User: What chemical problem does this site pose? It lies on a DJ-1/PfpI domain-containing protein from Mycoplasmatota, and the binder is a 68-residue minibinder.

Target: MKSVISEKNQAKEPRVVPSKRQIRIATIVATKSEDMELIVPTDLWRRAHFIVDLISIEKKNSVTLAHGTAIKCTQTIDKTNLKQYNAIFLPGGEGAMKFHLEPKLVEHLKMFNETQRYLMGICIAPLVFSKLDLLGKHKATCFPENQKELGANLDKSAKNVVVDGNFITAKAAGNVIEFALKVIEVLASKKEAETVAKKINYKKN

Starting binder: METLEQQLKRLAKALDKANDDIPDDGNFPPEKLKVYGKLNKEFKKIFKKYKKKYGVGQSALYYFYKTA

Modelled complex:
């Protein structure tokens, strides 16, 4: 009885079957992924009624983040069918330095690019898209100290969040709420992003 | 003449079929990826028009956007 009440009250999303389709985001997690950049978008996107699955590139589901937060991922990448997702998100932190070395992730990043699904990254993680030569002519941003590594793909404006083609990128953890709300705007709507912003009492300075 | 909603529903069904045609085994035939990609570009274009015209509510989102 208690489990039934808990599930109803917390309506753990989502096995939405058969009646509705939801946006599905695969958030890629490594040891020492950045805590804010992982957790904050997960919270906000779930408020927008997206399905957000945490996909570990480690051999296990338990992962310790860059600043010590221990989390349990949904599944390891080796056991995940990434074809079911609309977007892949790469958080930053030291953990992002391994993403371009994970063969199944690389294969799916290329597939998402060819199918025009969203490729999203923050902090140093957008450099993965550059290392894999996925950006083409699209502009991106990343952690300020690394922006030279984007070369011709660097967006030279003052924007903290850059949307170009199928890429959505942001500078750093301090920009993570703005980033998460922009993703809601692009994938869903400006109205949904505003609703989530109000619900968390977010005021853009 | 199709409404924007009718176009999105038709494109969503076509995207479902195109996704089913992409193998699950990690072998991604370029021609099948290209079919999906063209449909997805068109879907995103029409969805942007829909959002501008109607101020899209959450329910419209759930009916049109297909998990891949």
């Amino acid at each position: 009885m208690k489990s039934v009440i808990s599930e109803k009250n917390q309506a753990k999303e989502p096995r939405v079957v058969p009646s509705k389709r939801q946006i599905r985001i695969a958030t890629i997690v490594a040891t020492k992924s950045e805590d804010m950049e992982l957790i904050v978008p997960t919270d906000l996107w779930r408020r927008a009624h997206f399905i957000v699955d945490l996909i570990s590139i480690e051999k296990k589901n338990s992962v310790t983040l860059a600043h010590g937060t221990a989390i349990k991922c949904t599944q390891t990448i080796d056991k995940t069918n990434l074809k079911q997702y609309n977007a892949i998100f790469l958080p930053g932190g030291e953990g992002a330095m391994k993403f371009h070395l994970e063969p199944k992730l690389v294969e799916h990043l290329k597939m998402f690019n060819e199918t025009q699904r969203y490729l999203m990254g923050i902090c140093i993680a957008p450099l993965v898209f550059s290392k894999l030569d996925l950006l083409g002519k699209h502009k991106a941003t990343c952690f300020p100290e690394n922006q030279k590594e984007l070369g011709a793909n660097l967006d030279k404006s003052a924007k903290n969040v850059v949307v170009d083609g199928n890429f959505i990128t942001a500078k750093a953890a301090g920009n993570v709420i703005e980033f998460a709300l922009k993703v809601i705007e692009v994938l869903a709507s400006k109205k949904e992003a505003e609703t989530v912003a109000k619900k968390i009492n977010y005021k853009k300075n | 003449m199709e409404t924007l909603e009718q176009q999105l529903k038709r494109l969503a069904k076509a995207l479902d079929k195109a996704n089913d045609d992409i193998p699950d085994d990690g072998n991604f035939p370029p021609e099948k990826l290209k079919v999906y990609g063209k449909l997805n570009k068109e879907f995103k274009k029409i969805f942007k028009k829909y959002k501008k015209k109607y101020g899209v509510g959450q329910s419209a989102l759930y009916y049109f956007y297909k998990t891949a």

Reply: The surface mixes charged side chains, exposed backbone and small nonpolar patches, so a binder must replace the water around polar groups while fitting the shape between them. All structures and outcomes here are computed, and no affinity is measured. Each candidate alters the binder and is compared with the baseline, the best design so far.

User: Ile22 lies against target Lys83 and hydrogen-bonds to it through the backbone, while Gly37 grazes target Glu114, Thr115 and Gln116. Are Ile22 to Val and Gly37 to Pro predicted to help or hurt?

Reply: They hurt badly, and the prediction yields no reliable binding arrangement. Proline may disrupt helix 2, though the shorter valine could also contribute.

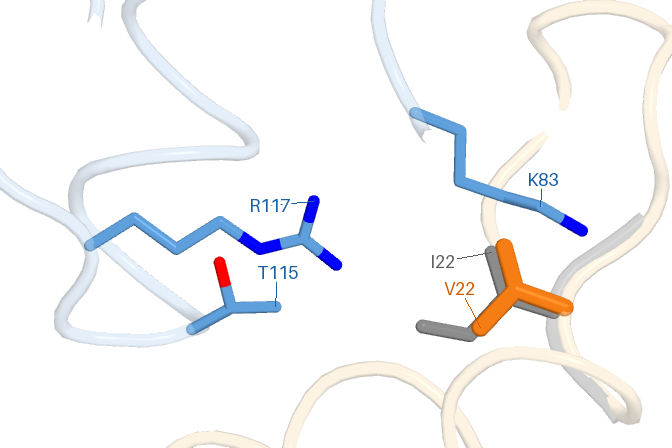
Ile22 to Val, laid onto the earlier pose near target Lys83, Thr115 and Arg117, with the old side chain gray, the new orange and target residues blue. Throughout, dashed lines are the polar contacts of just the one model drawn; only those that persist from model to model count as bonds in the text.

User: Neither Asp25, in a loop, nor Ile46, in helix 2, touches the target steadily. Compare Asp25 to Glu plus Ile46 to Thr with the baseline: which is predicted to bind more tightly?

Reply: The candidate, so both changes carry forward. Glu25 forms a salt bridge with target Lys104, and binder Asp24 gains a backbone hydrogen bond to target His108. Glutamate's extra reach is a plausible cause, but Thr46, still without steady contact, could matter indirectly.

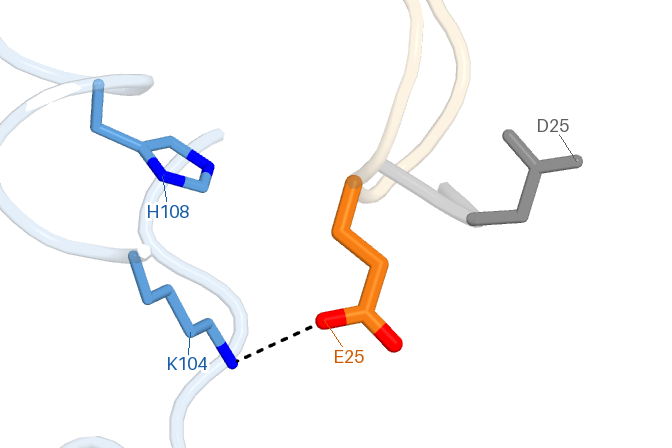
Asp25 to Glu, with target Lys104 and His108.

User: Next come Glu25 to Trp, replacing that salt-bridging residue, and Phe64 to Leu, at a helix 3 position without steady contact. Where does the prediction rank this candidate?

Reply: Above the baseline, which it replaces. Trp25 rests on target Lys79, Thr80 and Asn81, while Leu64 stays uninvolved. The binder shifts, trading Asp24's bond to target His108 for a backbone bond from Asn27 to target Glu107. A broad ring covering this loop may be worth more than an exposed salt bridge, although the two changes aren't separated.

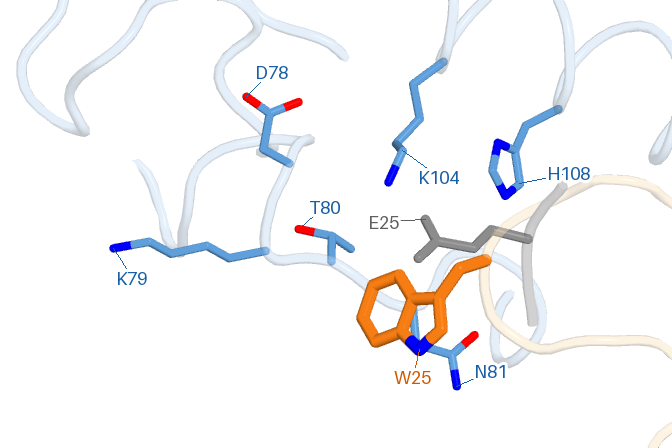
Glu25 to Trp, with target Lys79, Thr80, Asn81 and Lys104.

User: In helix 2, Tyr36 leans on target Thr115 and Arg117, and Asn40 hydrogen-bonds to the backbone of target Thr115 and Gln116. Briefly, what is expected of Tyr36 to Ser with Asn40 to Gln?

Reply: They greatly impair predicted binding. Ser36 keeps only the Thr115 contact, and Gln40 touches Gln116 without those backbone bonds. The binder moves, and its Asn19 loses packing and a hydrogen bond at target Lys83. Glutamine may be too long to position its amide, and serine covers much less surface than tyrosine.

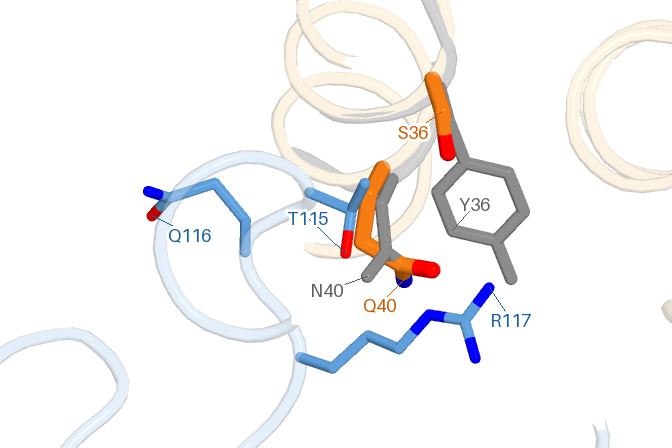
Asn40 to Gln and Tyr36 to Ser, with target Thr115, Gln116 and Arg117.

User: Take Trp25 to Asp, at the contact with target Lys79 through Asn81, and Asn40 to Leu, at those same backbone bonds. What is the predicted consequence?

Reply: Decline, and a steep one. Asp25 only brushes target Glu107 and His108. Leu40 touches Gln116, but its side chain cannot hydrogen-bond. In the shifted pose binder Ser59 gains bonds to the backbone of target Val186 through Ala188, which apparently cannot make up for losing both ring and amide.

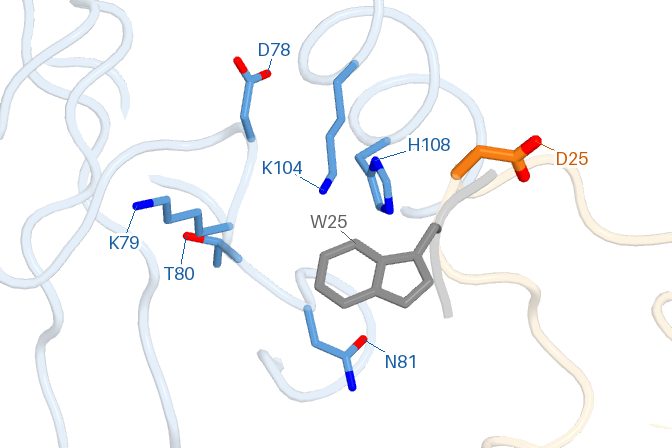
Trp25 to Asp, with target Lys79, Thr80, Asn81 and His108.

User: Gly37 has only glancing contacts, and Tyr62 in helix 3 lies on target Pro14, Val16 and Val17. With Gly37 to Lys and Tyr62 to Leu, is modelled binding tighter or looser?

Reply: Much looser. Lys37 makes a salt bridge with target Glu114, and Leu62 settles on target Ile23 and Ala188. But the binder shifts, and contacts with target Lys83, Glu107 and Met111 are lost. A side chain at 37 may push helix 2 out of place, or the missing ring at 62 may be responsible.

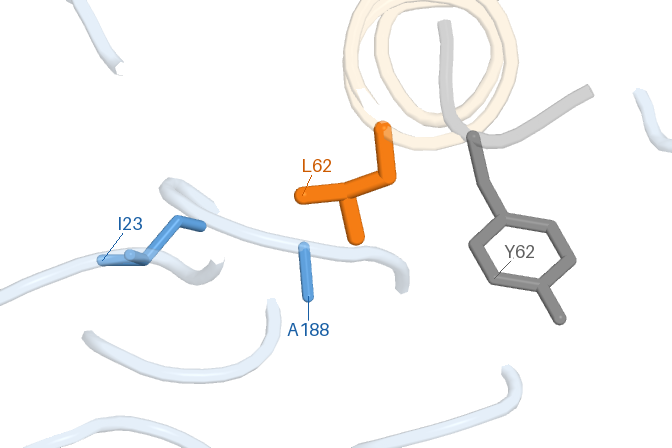
Tyr62 to Leu near target Ile23 and Ala188, with the old binder laid onto the new pose.

User: Leu15 in helix 1 has no steady partner. Lys44 bonds to the backbone of target Gln116 and rests on target Tyr118. Should Leu15 to Ile with Lys44 to Arg help or hurt?

Reply: They are predicted to hurt. Arg44 keeps both contacts and adds a hydrogen bond to Gln116, while Ile15 makes none. As the pose moves, binder Lys41 leaves Gln116 and Asn19 loses its bond to the backbone of target Lys83. Arginine's bulkier tip may displace its neighbours, or branched isoleucine may suit helix 1 less well.

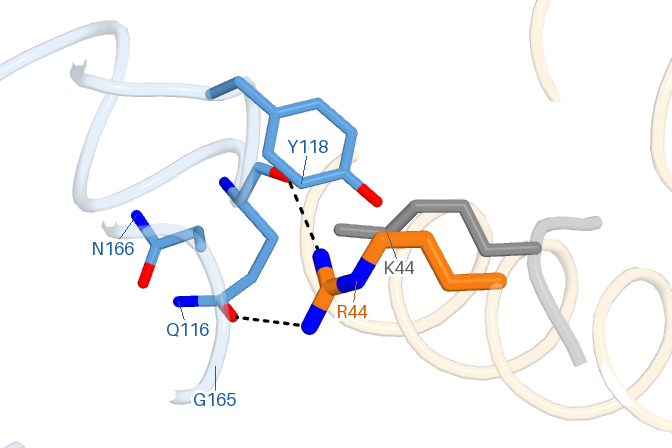
Lys44 to Arg, with target Gln116, Tyr118, Gly165 and Asn166.

User: Gly37 skims target Glu114 through Gln116, and Phe47 skims target Leu187 and Ala188. Which is expected to bind better, Gly37 to Ile with Phe47 to Met, or the baseline?

Reply: The baseline, by a wide margin. Ile37 presses on Glu114 and Thr115, and Met47 has no steady contact. The binder repositions, costing Asn40 its bond to the Gln116 backbone and Lys41 its packing there. Proline, lysine and isoleucine at 37 all accompany large drops, suggesting little room, although each comes with a second change.

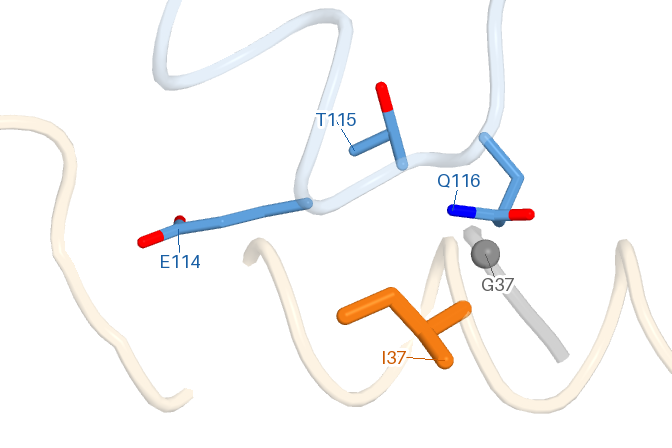
Gly37 to Ile, with target Glu114, Thr115 and Gln116.

User: Thr67, at the end of helix 3, makes no lasting target contact. How does Thr67 to Ile rank in the predictions?

Reply: Above the baseline, so it is kept. Ile67 has no lasting contact either. The pose shifts, and binder Asn19 gives up its bond to the backbone of target Lys83. The contacts don't explain this gain.

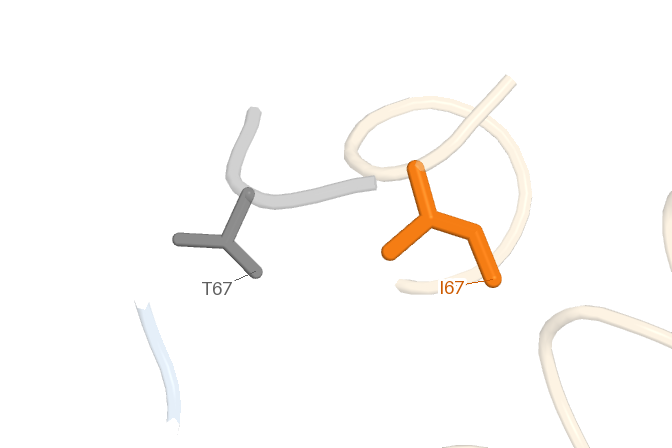
Thr67 to Ile, with the old binder laid onto the new pose and no target residue close enough to draw.

User: Lys9 in helix 1 has no steady target contact, and Leu61 in helix 3 sits on target Ile23 and Asn86. Briefly, Lys9 to Pro with Leu61 to Met, and predicted binding?

Reply: They impair it severely. Met61 keeps both partners and also reaches target Tyr118 and Leu187 in a shifted pose, while Pro9 touches nothing steadily. Proline lacks the backbone NH a helix needs, so it may destabilize the binder, and methionine's own effect remains unclear.

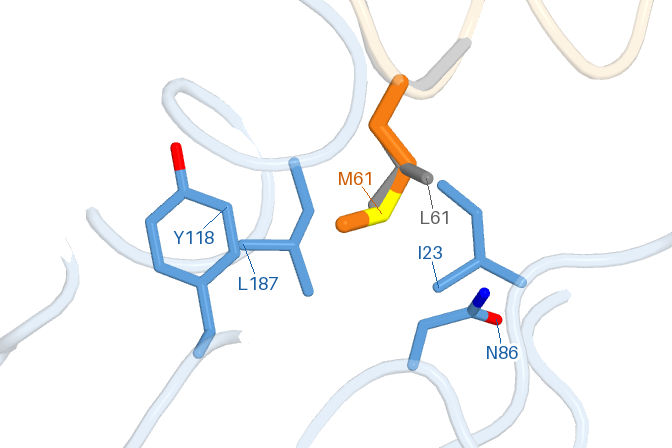
Leu61 to Met near target Ile23, Asn86, Tyr118 and Leu187, with the old binder laid onto the new pose.

User: Gly57, in the loop before helix 3, lightly touches target Ala188, Ser189 and Lys190. What verdict describes the computed effect of Gly57 to Val?

Reply: Decline. The binder shifts, and Val57 has no steady contact. Glycine allows backbone angles that valine resists, and this loop may need them.

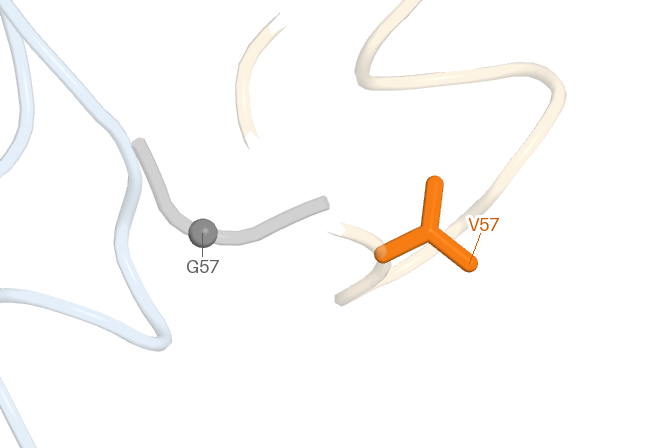
Gly57 to Val, with the old binder laid onto the new pose and no target residue near enough to show.

User: Back to Leu61, on target Ile23 and Asn86. Is Leu61 to Gln predicted to bind more tightly or more loosely?

Reply: More loosely. Gln61 leaves Ile23 and only grazes Asn86 and target Leu187. With nothing else changed, this suggests the spot prefers a hydrocarbon side chain to a polar amide.

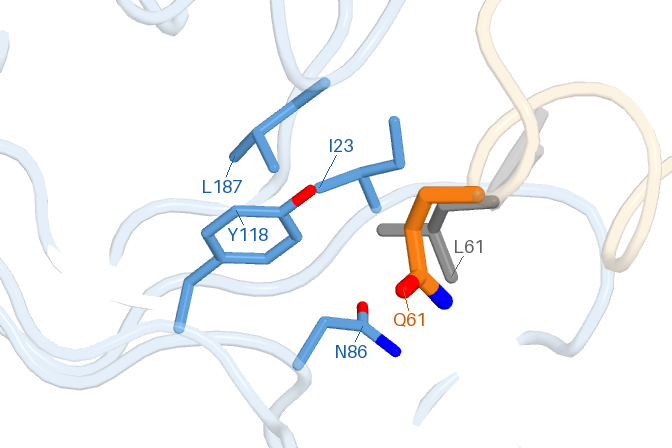
Leu61 to Gln, with target Ile23, Asn86, Tyr118 and Leu187.

User: In the current baseline, Tyr62 rests on target Ala188. Tyr65 covers target Arg21, Gln22 and Asn86, hydrogen-bonding to the last. Do Tyr62 to Lys and Tyr65 to His help or hurt in the model?

Reply: They hurt greatly. Lys62 just brushes target Ser19, and His65 retains only Gln22. The binder moves, also losing contacts with target Lys79, Glu107 and Gln116. The two tyrosines probably help seat helix 3, though their shares can't be separated.

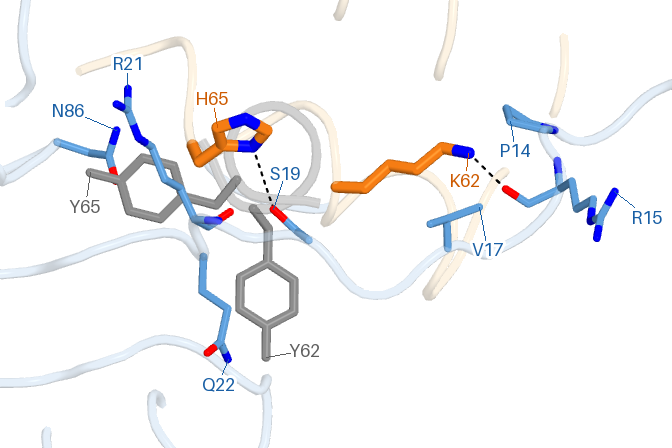
Tyr65 to His and Tyr62 to Lys near target Ser19, Arg21, Gln22 and Asn86, with the old binder laid onto the new pose.

User: Phe28, in the first loop, lies on target Glu107, His108 and Met111, and Tyr62 on Ala188. Between Phe28 to Trp with Tyr62 to Phe and the baseline, which has the tighter predicted binding?

Reply: The baseline, by far. Both residues land elsewhere, Trp28 on target Ala70 and Phe62 on a patch including target Met97, His100 and Leu127. Tryptophan may be too large for the original site, or the tyrosine hydroxyl may matter, so staying aromatic is no guarantee.

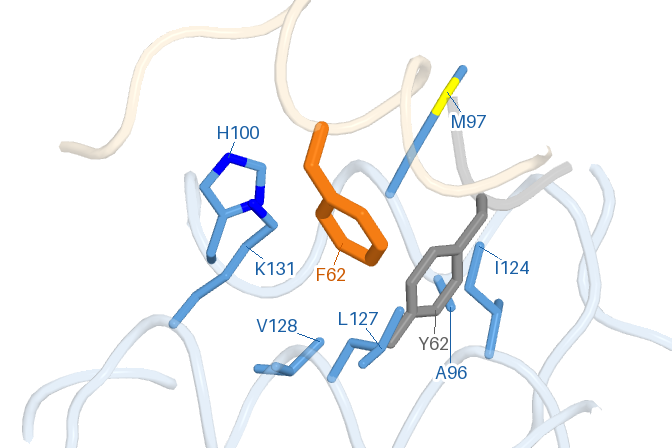
Tyr62 to Phe near target Met97, His100, Ile124 and Leu127, with the old binder laid onto the new pose.

User: Gln6 in helix 1 lacks a steady partner, and Asn27 bonds through its backbone to target Glu107. Where is Gln6 to Leu with Asn27 to Arg expected to rank?

Reply: Below the baseline. Leu6 remains without a partner, and Arg27 hardly meets Glu107 despite their opposite charges. Asparagine may favor the loop shape that presents the backbone for bonding, though Leu6 could contribute too.

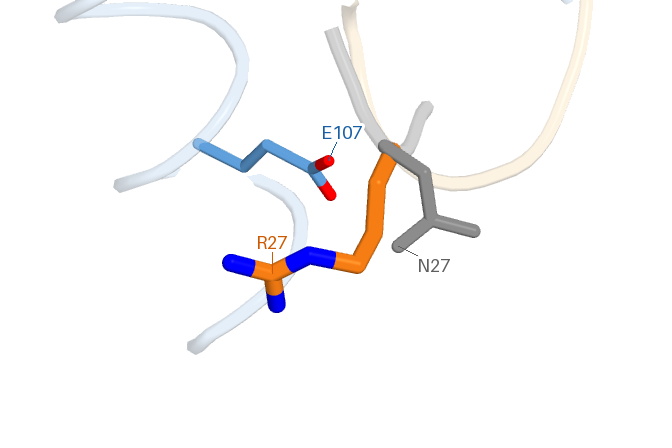
Asn27 to Arg, with target Glu107.

User: Tyr36 now leans on target Thr115. Briefly, what does Tyr36 to Trp do to predicted binding?

Reply: It impairs it drastically, leaving no dependable model of the complex. Since serine here also belongs to a much poorer candidate, the space may suit something about tyrosine's size.

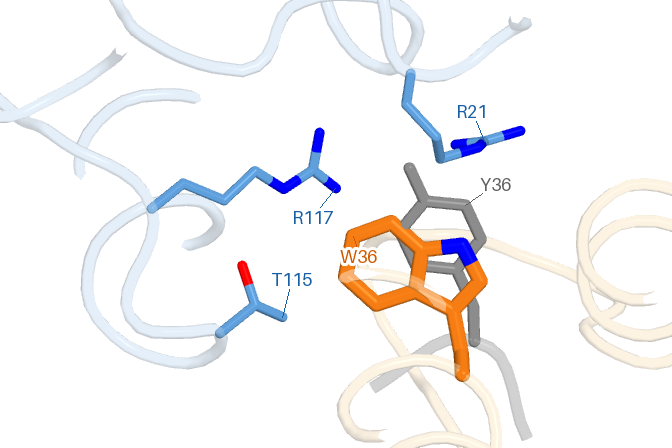
Tyr36 to Trp, with target Arg21, Thr115 and Arg117.

User: Which design is best overall?

Reply: The one carrying Asp25 to Trp, Ile46 to Thr, Phe64 to Leu and Thr67 to Ile. It ranks far above the start, with a confidently predicted interface, although only Trp25 among these steadily touches the target.

Final binder: METLEQQLKRLAKALDKANDDIPDWGNFPPEKLKVYGKLNKEFKKTFKKYKKKYGVGQSALYYLYKIA

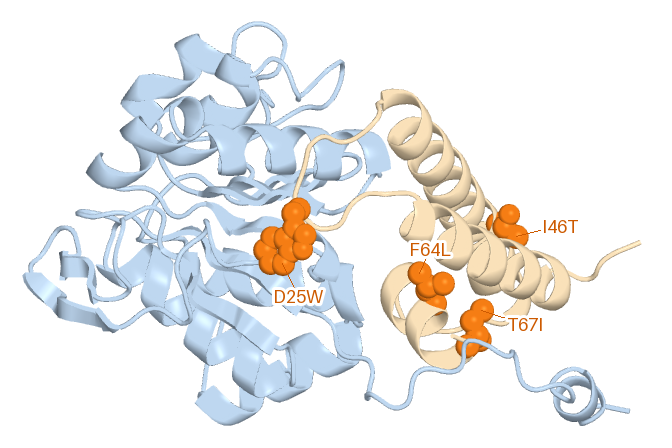
The whole final complex, with the target pale blue, the binder pale orange and side chains that differ from the start as orange spheres.

User: So what does this target want from a binder?

Reply: The predictions favor a loop that lays Trp25 on target Lys79 through Asn81, places Phe28 on target His108 and Met111, and bonds Asn27's backbone to target Glu107. Binder Asn19, Ile22 and Asp24 surround target Lys83.

Along target Glu114 through Gln116, they favor close-fitting helix 2 residues: nonpolar Leu33, the ring of Tyr36, tiny Gly37, and Asn40 and Lys44 to bond with exposed backbone. Further along, they favor flexible Gly57, Ser59 bonding to the backbone of target Leu187 and Ala188, nonpolar Leu61 on target Ile23, and tyrosines at 62 and 65.

They disfavor tryptophan at 36, valine at 57 and glutamine at 61. Evidence from paired changes also argues against helix prolines, bulk at 28 or 37, and replacing Asn40. An added contact counts for little in these predictions when it dislodges the existing ones.